Minibinder substitutions against transcription elongation factor 1 homolog

The target is the eukaryotic transcription elongation factor 1 homolog.

Target sequence: MGKRKSKRKAPTKAKAVMPLDTQFNCPFCNHERVCEVKMDREKNVGYISCRVCSEDFQTNINYLSEPIDVYSDWVDACEQANNA

Starting binder sequence: SDEEWEALFEKKKGKTVYFDKNKDPPAIYLEIDGEVYEISAEDIIRLERGKKGNRLLIKMYENSSSPEQKAILIYILARRLFKKYNIEVEPVQ

All structures and binding outcomes here are computed predictions, not measurements.

1. Q: True or false: R55E, R80K and V92I together would boost the starting binder's predicted affinity. A: True, predicted affinity goes up. The binder's helical Lys80 keeps the salt bridge to target Asp76 but loses arginine's hydrogen bond to target Ser72. Its longer Ile92, in a loop, reaches target Leu20, where valine only grazed target Ala14. Binder Glu55 trades a backbone hydrogen bond with target Glu79 for a like-charge pairing. The added hydrophobic contact may help, but no substitution is isolated. This variant becomes the baseline.

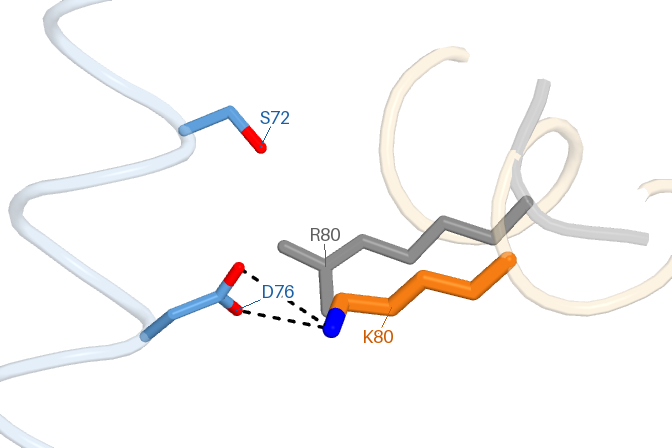
R80K beside target Ser72 and Asp76, with the old side chain gray, the new one orange and the target's residues blue. Only one of the repeated predictions is pictured each time, with dashes for its possible hydrogen bonds; the text follows the consensus of the predictions, so the two can differ.

2. Q: Relative to the baseline, is the N22I, Q69L, Y75L variant predicted to bind more tightly or more loosely? A: More loosely. The binder's helical Gln69 hydrogen-bonds to the backbone of target Gln23 and Asn25 and rests against target Phe24. Leucine has no polar tip and keeps only contact with that asparagine, a plausible cause of the drop. Binder Leu75 still meets target Ile68, and binder Ile22 merely brushes target Met18. The baseline stays.

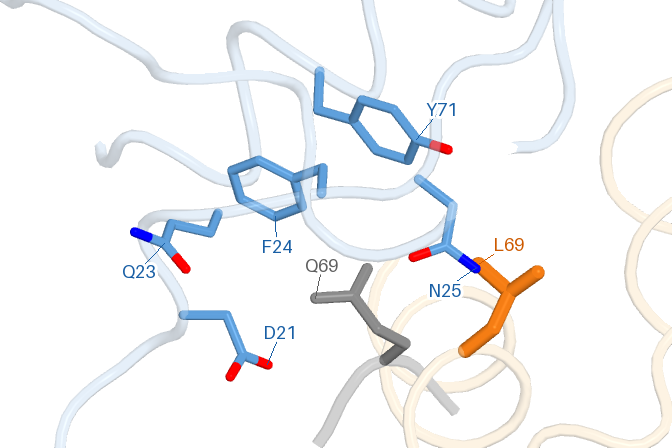
Q69L with target Asp21, Gln23, Phe24, Asn25 and Tyr71.

3. Q: True or false: E31Y strengthens predicted binding. A: False; predicted binding is essentially unchanged. On the binder's second strand, Tyr31 lies against target Ala10, which glutamate hardly reached. Elsewhere, binder Met60 and Glu90 gain contact with target Asn25 and Lys13, respectively. These additions apparently count for little, and the substitution is not kept.

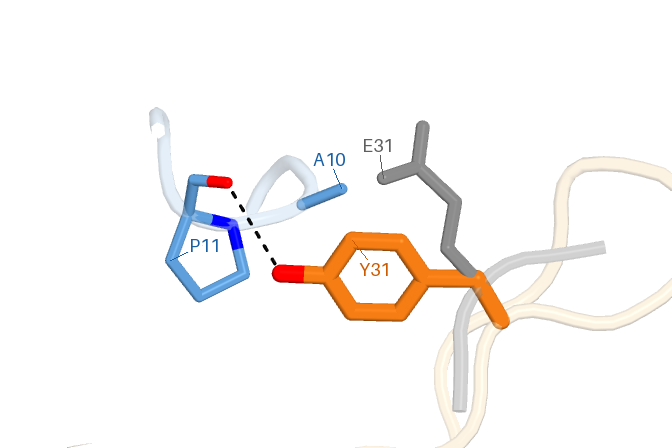
E31Y beside target Ala10 and Pro11.

4. Q: What do Y18W and I72N do to the binder's predicted affinity? A: They lower it, and the variant cannot be placed reliably on the target. In the baseline, the binder's helical Ile72 nestles among target Leu20, Phe24, Ile68 and Tyr71, while its strand residue Tyr18 only skims target Ala10. A short, polar asparagine probably covers that hydrophobic patch poorly, though the bulky tryptophan may contribute. Neither is kept.

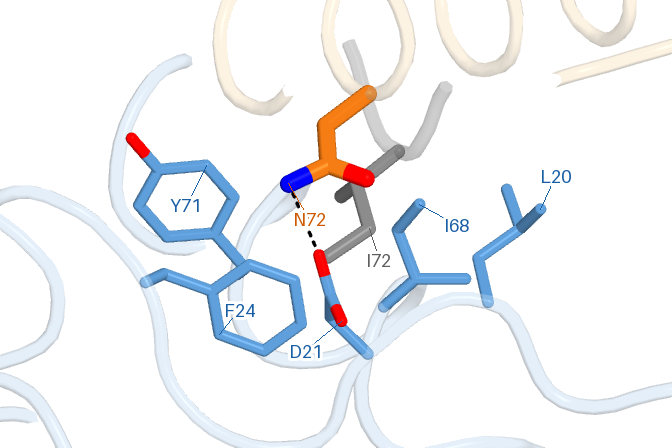
I72N with target Leu20, Asp21, Phe24, Ile68 and Tyr71.

5. Q: True or false: V36T, E55Y and I72R would boost predicted affinity. A: False; predicted affinity goes down sharply, and no dependable binding arrangement emerges. Binder Val36 only brushed the target's N-terminal stretch, and binder Glu55 sat near target Glu79. Binder Arg72 would bring a long, charged side chain into the hydrophobic patch, making it the likeliest cause, although it is not tested alone. The baseline stands.

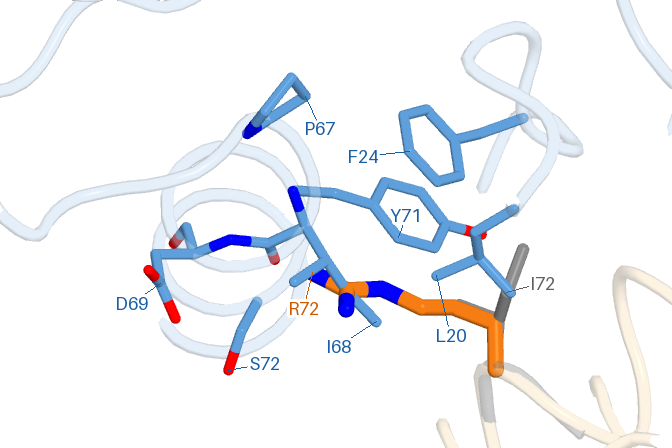
I72R, laid onto the earlier design's pose, with target Leu20, Phe24, Pro67, Ile68, Asp69, Tyr71 and Ser72.

6. Q: Is the V36L, Y37W variant predicted to be a tighter or a looser binder than the baseline? A: Neither; predicted affinity about matches it. On the binder's third strand, Leu36 firms up contact with target Ser6, Ala10 and Pro11 and pairs backbones with that serine. Binder Trp37 extends tyrosine's contact with target Lys5 to the neighboring Lys3 and Arg4. Ordering this probably flexible tail may cost what the contacts gain. Neither substitution is carried forward.

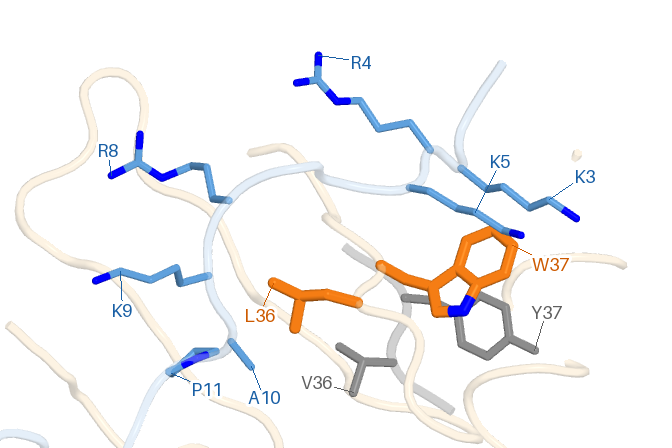
V36L and Y37W along target Lys3, Arg4, Lys5, Arg8, Lys9, Ala10 and Pro11.

7. Q: True or false: S1G, Y18I and K80R strengthen predicted binding. A: False; predicted binding gets weaker. Binder Arg80 regains the hydrogen bond to target Ser72 and keeps the salt bridge to target Asp76, while binder positions 1 and 18 remain marginal contacts. Elsewhere, binder Glu90 gains a salt bridge to target Lys13, but binder Ile72 loses target Leu20. That loss may matter, though the cause is unclear. The baseline is retained.

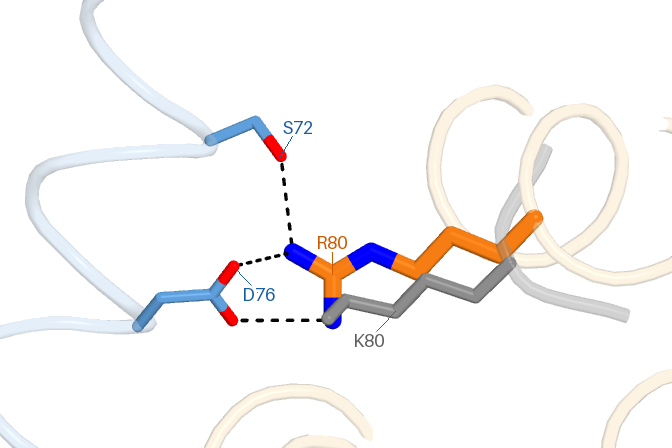
K80R beside target Ser72 and Asp76.

8. Q: What does S64T do to predicted affinity? A: It raises it. In the loop before the binder's fourth helix, Ser64 hydrogen-bonds to target Asn25; threonine keeps that bond and also engages target Glu32. Its branched side chain may hold the hydroxyl in a better orientation. As the only substitution, S64T earns the credit and enters the baseline.

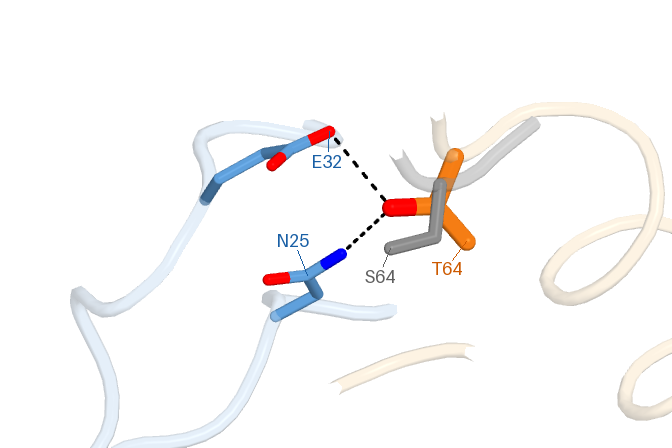
S64T with target Asn25 and Glu32.

9. Q: True or false: I39L, L57F and L73A would boost predicted affinity. A: False; predicted affinity falls steeply, and the modelled complex is too uncertain to read. In the baseline, the binder's helical Leu57 rests on target Val75, while its Leu73 grazes target Tyr71 and its Ile39 has no consistent target partner. Reshaping these hydrophobic side chains together may disturb the binder's own core. None is kept.

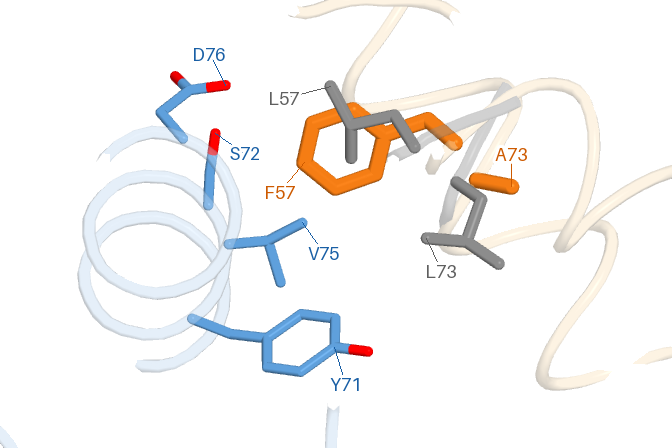
L57F and L73A near target Tyr71, Ser72, Val75 and Asp76.

10. Q: Relative to the baseline, is the L73Y variant predicted to be tighter or looser? A: Looser. On the binder's fourth helix, Tyr73 presses against target Tyr71 and hydrogen-bonds to it, where leucine made only glancing contact. However, binder Thr64 loses its bond to target Asn25, and binder Gln69 leaves target Phe24. The larger ring seems to gain its contacts at its neighbors' expense, so leucine stays.

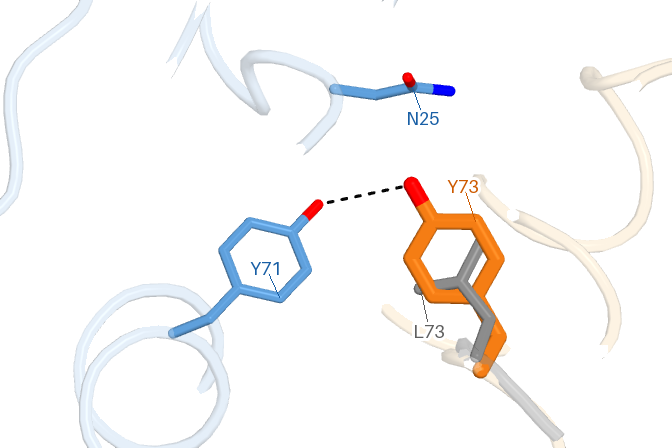
L73Y with target Asn25 and Tyr71.

11. Q: True or false: K80T strengthens predicted binding. A: False; predicted binding weakens. Binder Lys80 forms a salt bridge with Asp76 on a target helix, whereas the short, neutral threonine finds no lasting partner. This single substitution suggests that a positive charge with enough reach matters here. Lysine stays.

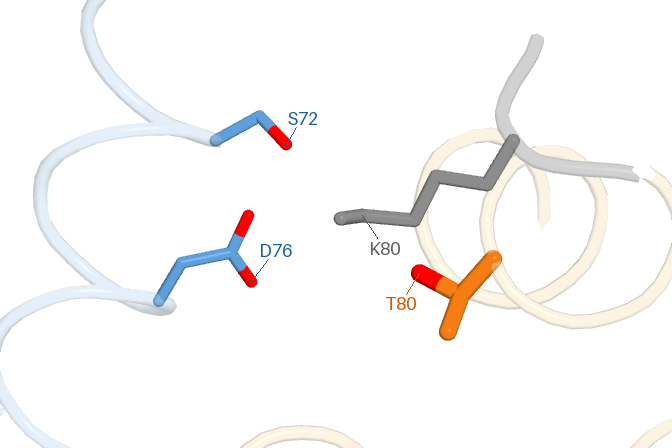
K80T near target Ser72 and Asp76.

12. Q: What do I39V and E55L do to predicted affinity? A: Nothing meaningful; it holds steady. Binder position 39 stays clear of the target, and binder Leu55 only skims target Glu79, as glutamate does in the baseline. Binder Tyr75 picks up target Leu20 without evident benefit. Removing the negative charge at position 55 appears to matter little, and the baseline is unchanged.

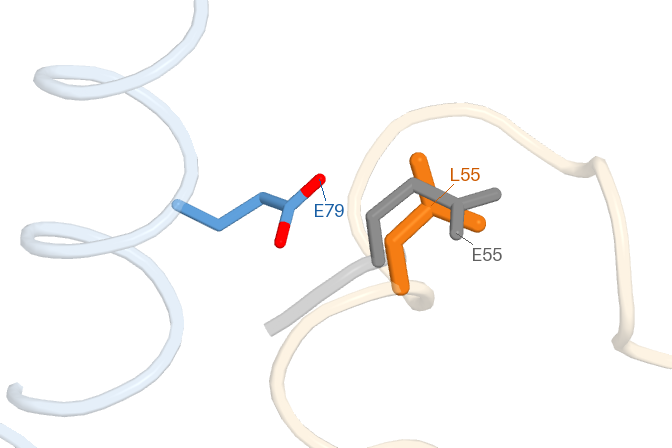
E55L beside target Glu79.

13. Q: True or false: I39L and K80R would boost predicted affinity. A: False; predicted affinity goes down. Binder Leu39, like isoleucine, has no stable target contact, and binder Arg80 again adds a hydrogen bond to target Ser72 alongside the bridge to target Asp76. The contacts do not explain the decline. Trial 7 also hints that lysine suits better, but neither trial isolates K80R. The baseline stays.

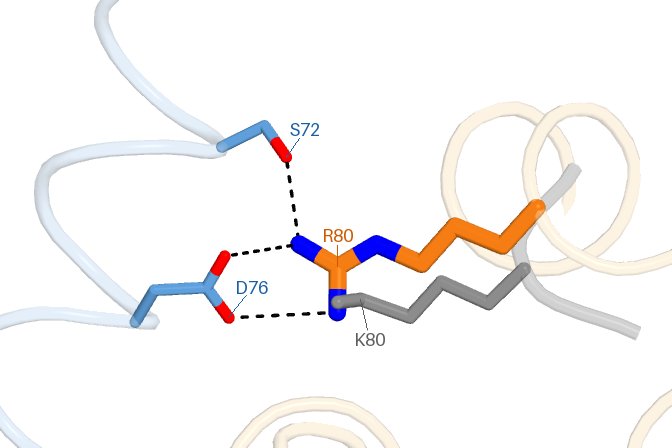
K80R with target Ser72 and Asp76.

14. Q: Is the E68K variant predicted to bind more tightly or more loosely than the baseline? A: More loosely. Glu68, early in the binder's fourth helix, lies against target Asp21, so reversing the charge might seem attractive. Yet lysine hardly reaches the aspartate and forms no salt bridge. Charge alone apparently cannot make up for an ill-fitting side chain, and the substitution is dropped.

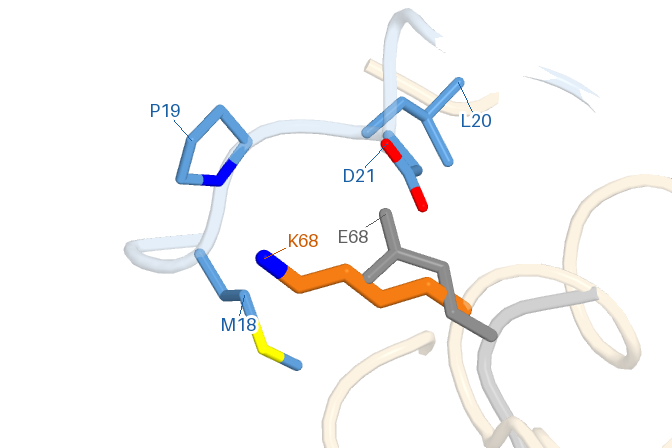
E68K near target Met18, Pro19, Leu20 and Asp21.

15. Q: True or false: E35Y, G53R and L56N strengthen predicted binding. A: False; predicted binding gets much weaker, with no trustworthy placement on the target. Leu56, on the binder's third helix, had nestled against target Val75, Cys78 and Glu79, and asparagine would probably sacrifice that hydrophobic fit. Binder Glu35 and Gly53 made only faint contacts, though replacing a loop glycine could strain the backbone. The baseline stands.

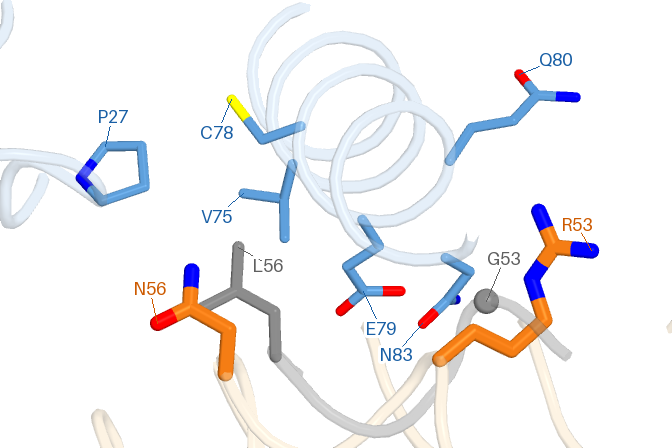
L56N and G53R with target Pro27, Val75, Cys78, Glu79, Gln80 and Asn83.

16. Q: What do Y18F and E68S do to predicted affinity? A: They raise it. Binder Ser68 hydrogen-bonds to target Asp21, where glutamate merely lay against it. A small, neutral donor plausibly fits here better than either long, charged residue. The binder's ring at position 18 also moves from target Arg8 to target Lys13, so the credit cannot be divided. Both join the baseline.

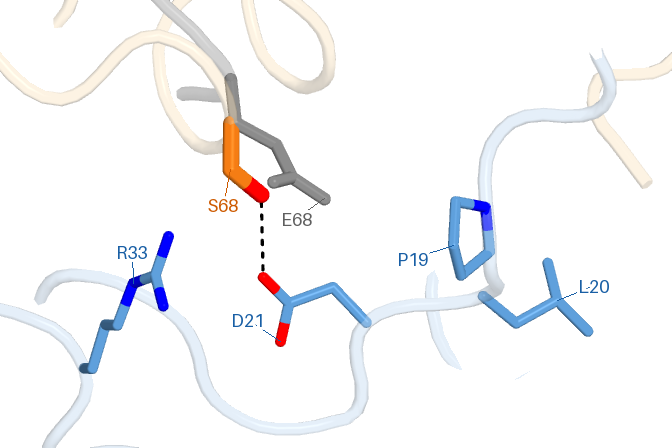
E68S with target Pro19, Leu20, Asp21 and Arg33.

17. Q: True or false: D20E, I72Q and I92V would boost predicted affinity. A: False; predicted affinity stays level, although the binder shifts on the target. Binder Gln72 keeps isoleucine's contact with target Phe24 and Ile68, loses target Tyr71, and hydrogen-bonds to the backbone of target Asp21 and Gln23. Binder Glu20 gains a salt bridge to target Arg8, and binder Val92 meets target Pro11 and Ala16. Meanwhile, binder Thr64 loses its hydrogen bonds, so gains and losses may cancel. Glutamine's greater length could explain why it is tolerated where asparagine seemingly is not. The baseline stays.

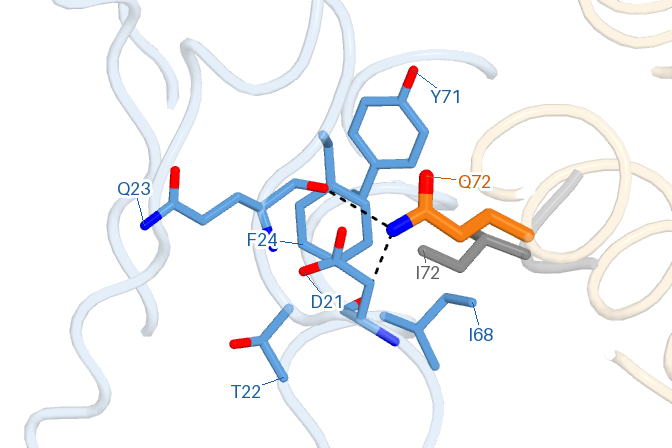
I72Q with target Asp21, Thr22, Gln23, Phe24, Ile68 and Tyr71.

18. Q: Relative to the baseline, is the K21P, K23D, L57Y variant predicted to be tighter or looser? A: Tighter. Binder Tyr57 keeps leucine's contact with target Val75 and adds hydrogen bonds to target Ser72 and Asp76, using a hydroxyl that trial 9's phenylalanine lacks. In a binder loop, Pro21 rests on target Leu20 in place of lysine's contacts with target Met18, and Asp23 forms a new salt bridge with target Arg8. Any of these could contribute, and all are kept.

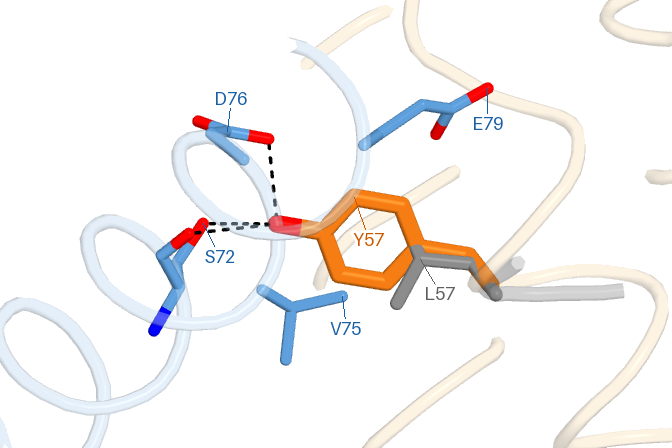
L57Y with target Ser72, Val75, Asp76 and Glu79.

The best design overall comes from trial 18 and is predicted to bind far better than the start. It carries Y18F, K21P, K23D, R55E, L57Y, S64T, E68S, R80K and V92I.

Final binder sequence: SDEEWEALFEKKKGKTVFFDPNDDPPAIYLEIDGEVYEISAEDIIRLERGKKGNELYIKMYENTSSPSQKAILIYILARKLFKKYNIEVEPIQ

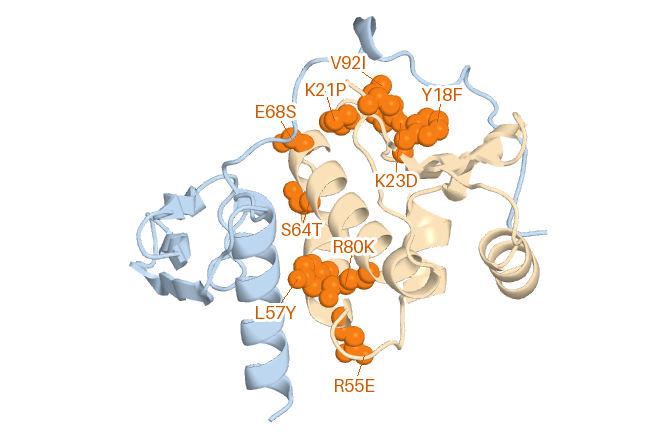
The final complex, with the target pale blue, the binder pale orange and the side chains that differ from the start as orange spheres.

The predictions favor a hydrophobic center: binder Ile72, Tyr75 and Ile76 cover the patch formed by target Leu20, Phe24, Ile68 and Tyr71, while binder Leu56 and Tyr57 hold target Val75. Around it they favor well-placed hydrogen bonds from binder Tyr57, Thr64, Ser68 and Gln69, with positive binder Arg79 and Lys80 facing target Asp69 and Asp76. The target's basic N-terminal tail pairs with the binder's third strand and its acidic side chains, but extra bulk there brings no predicted gain.

Single substitutions give the firmest guidance: on the binder, prefer threonine to serine at 64, and avoid lysine at 68, tyrosine at 73 and threonine at 80. Combined substitutions argue more tentatively against asparagine at 56, leucine at 69, asparagine or arginine at 72, and arginine at 80. New contacts appear most useful when they leave the neighboring hydrogen bonds and hydrophobic fit intact.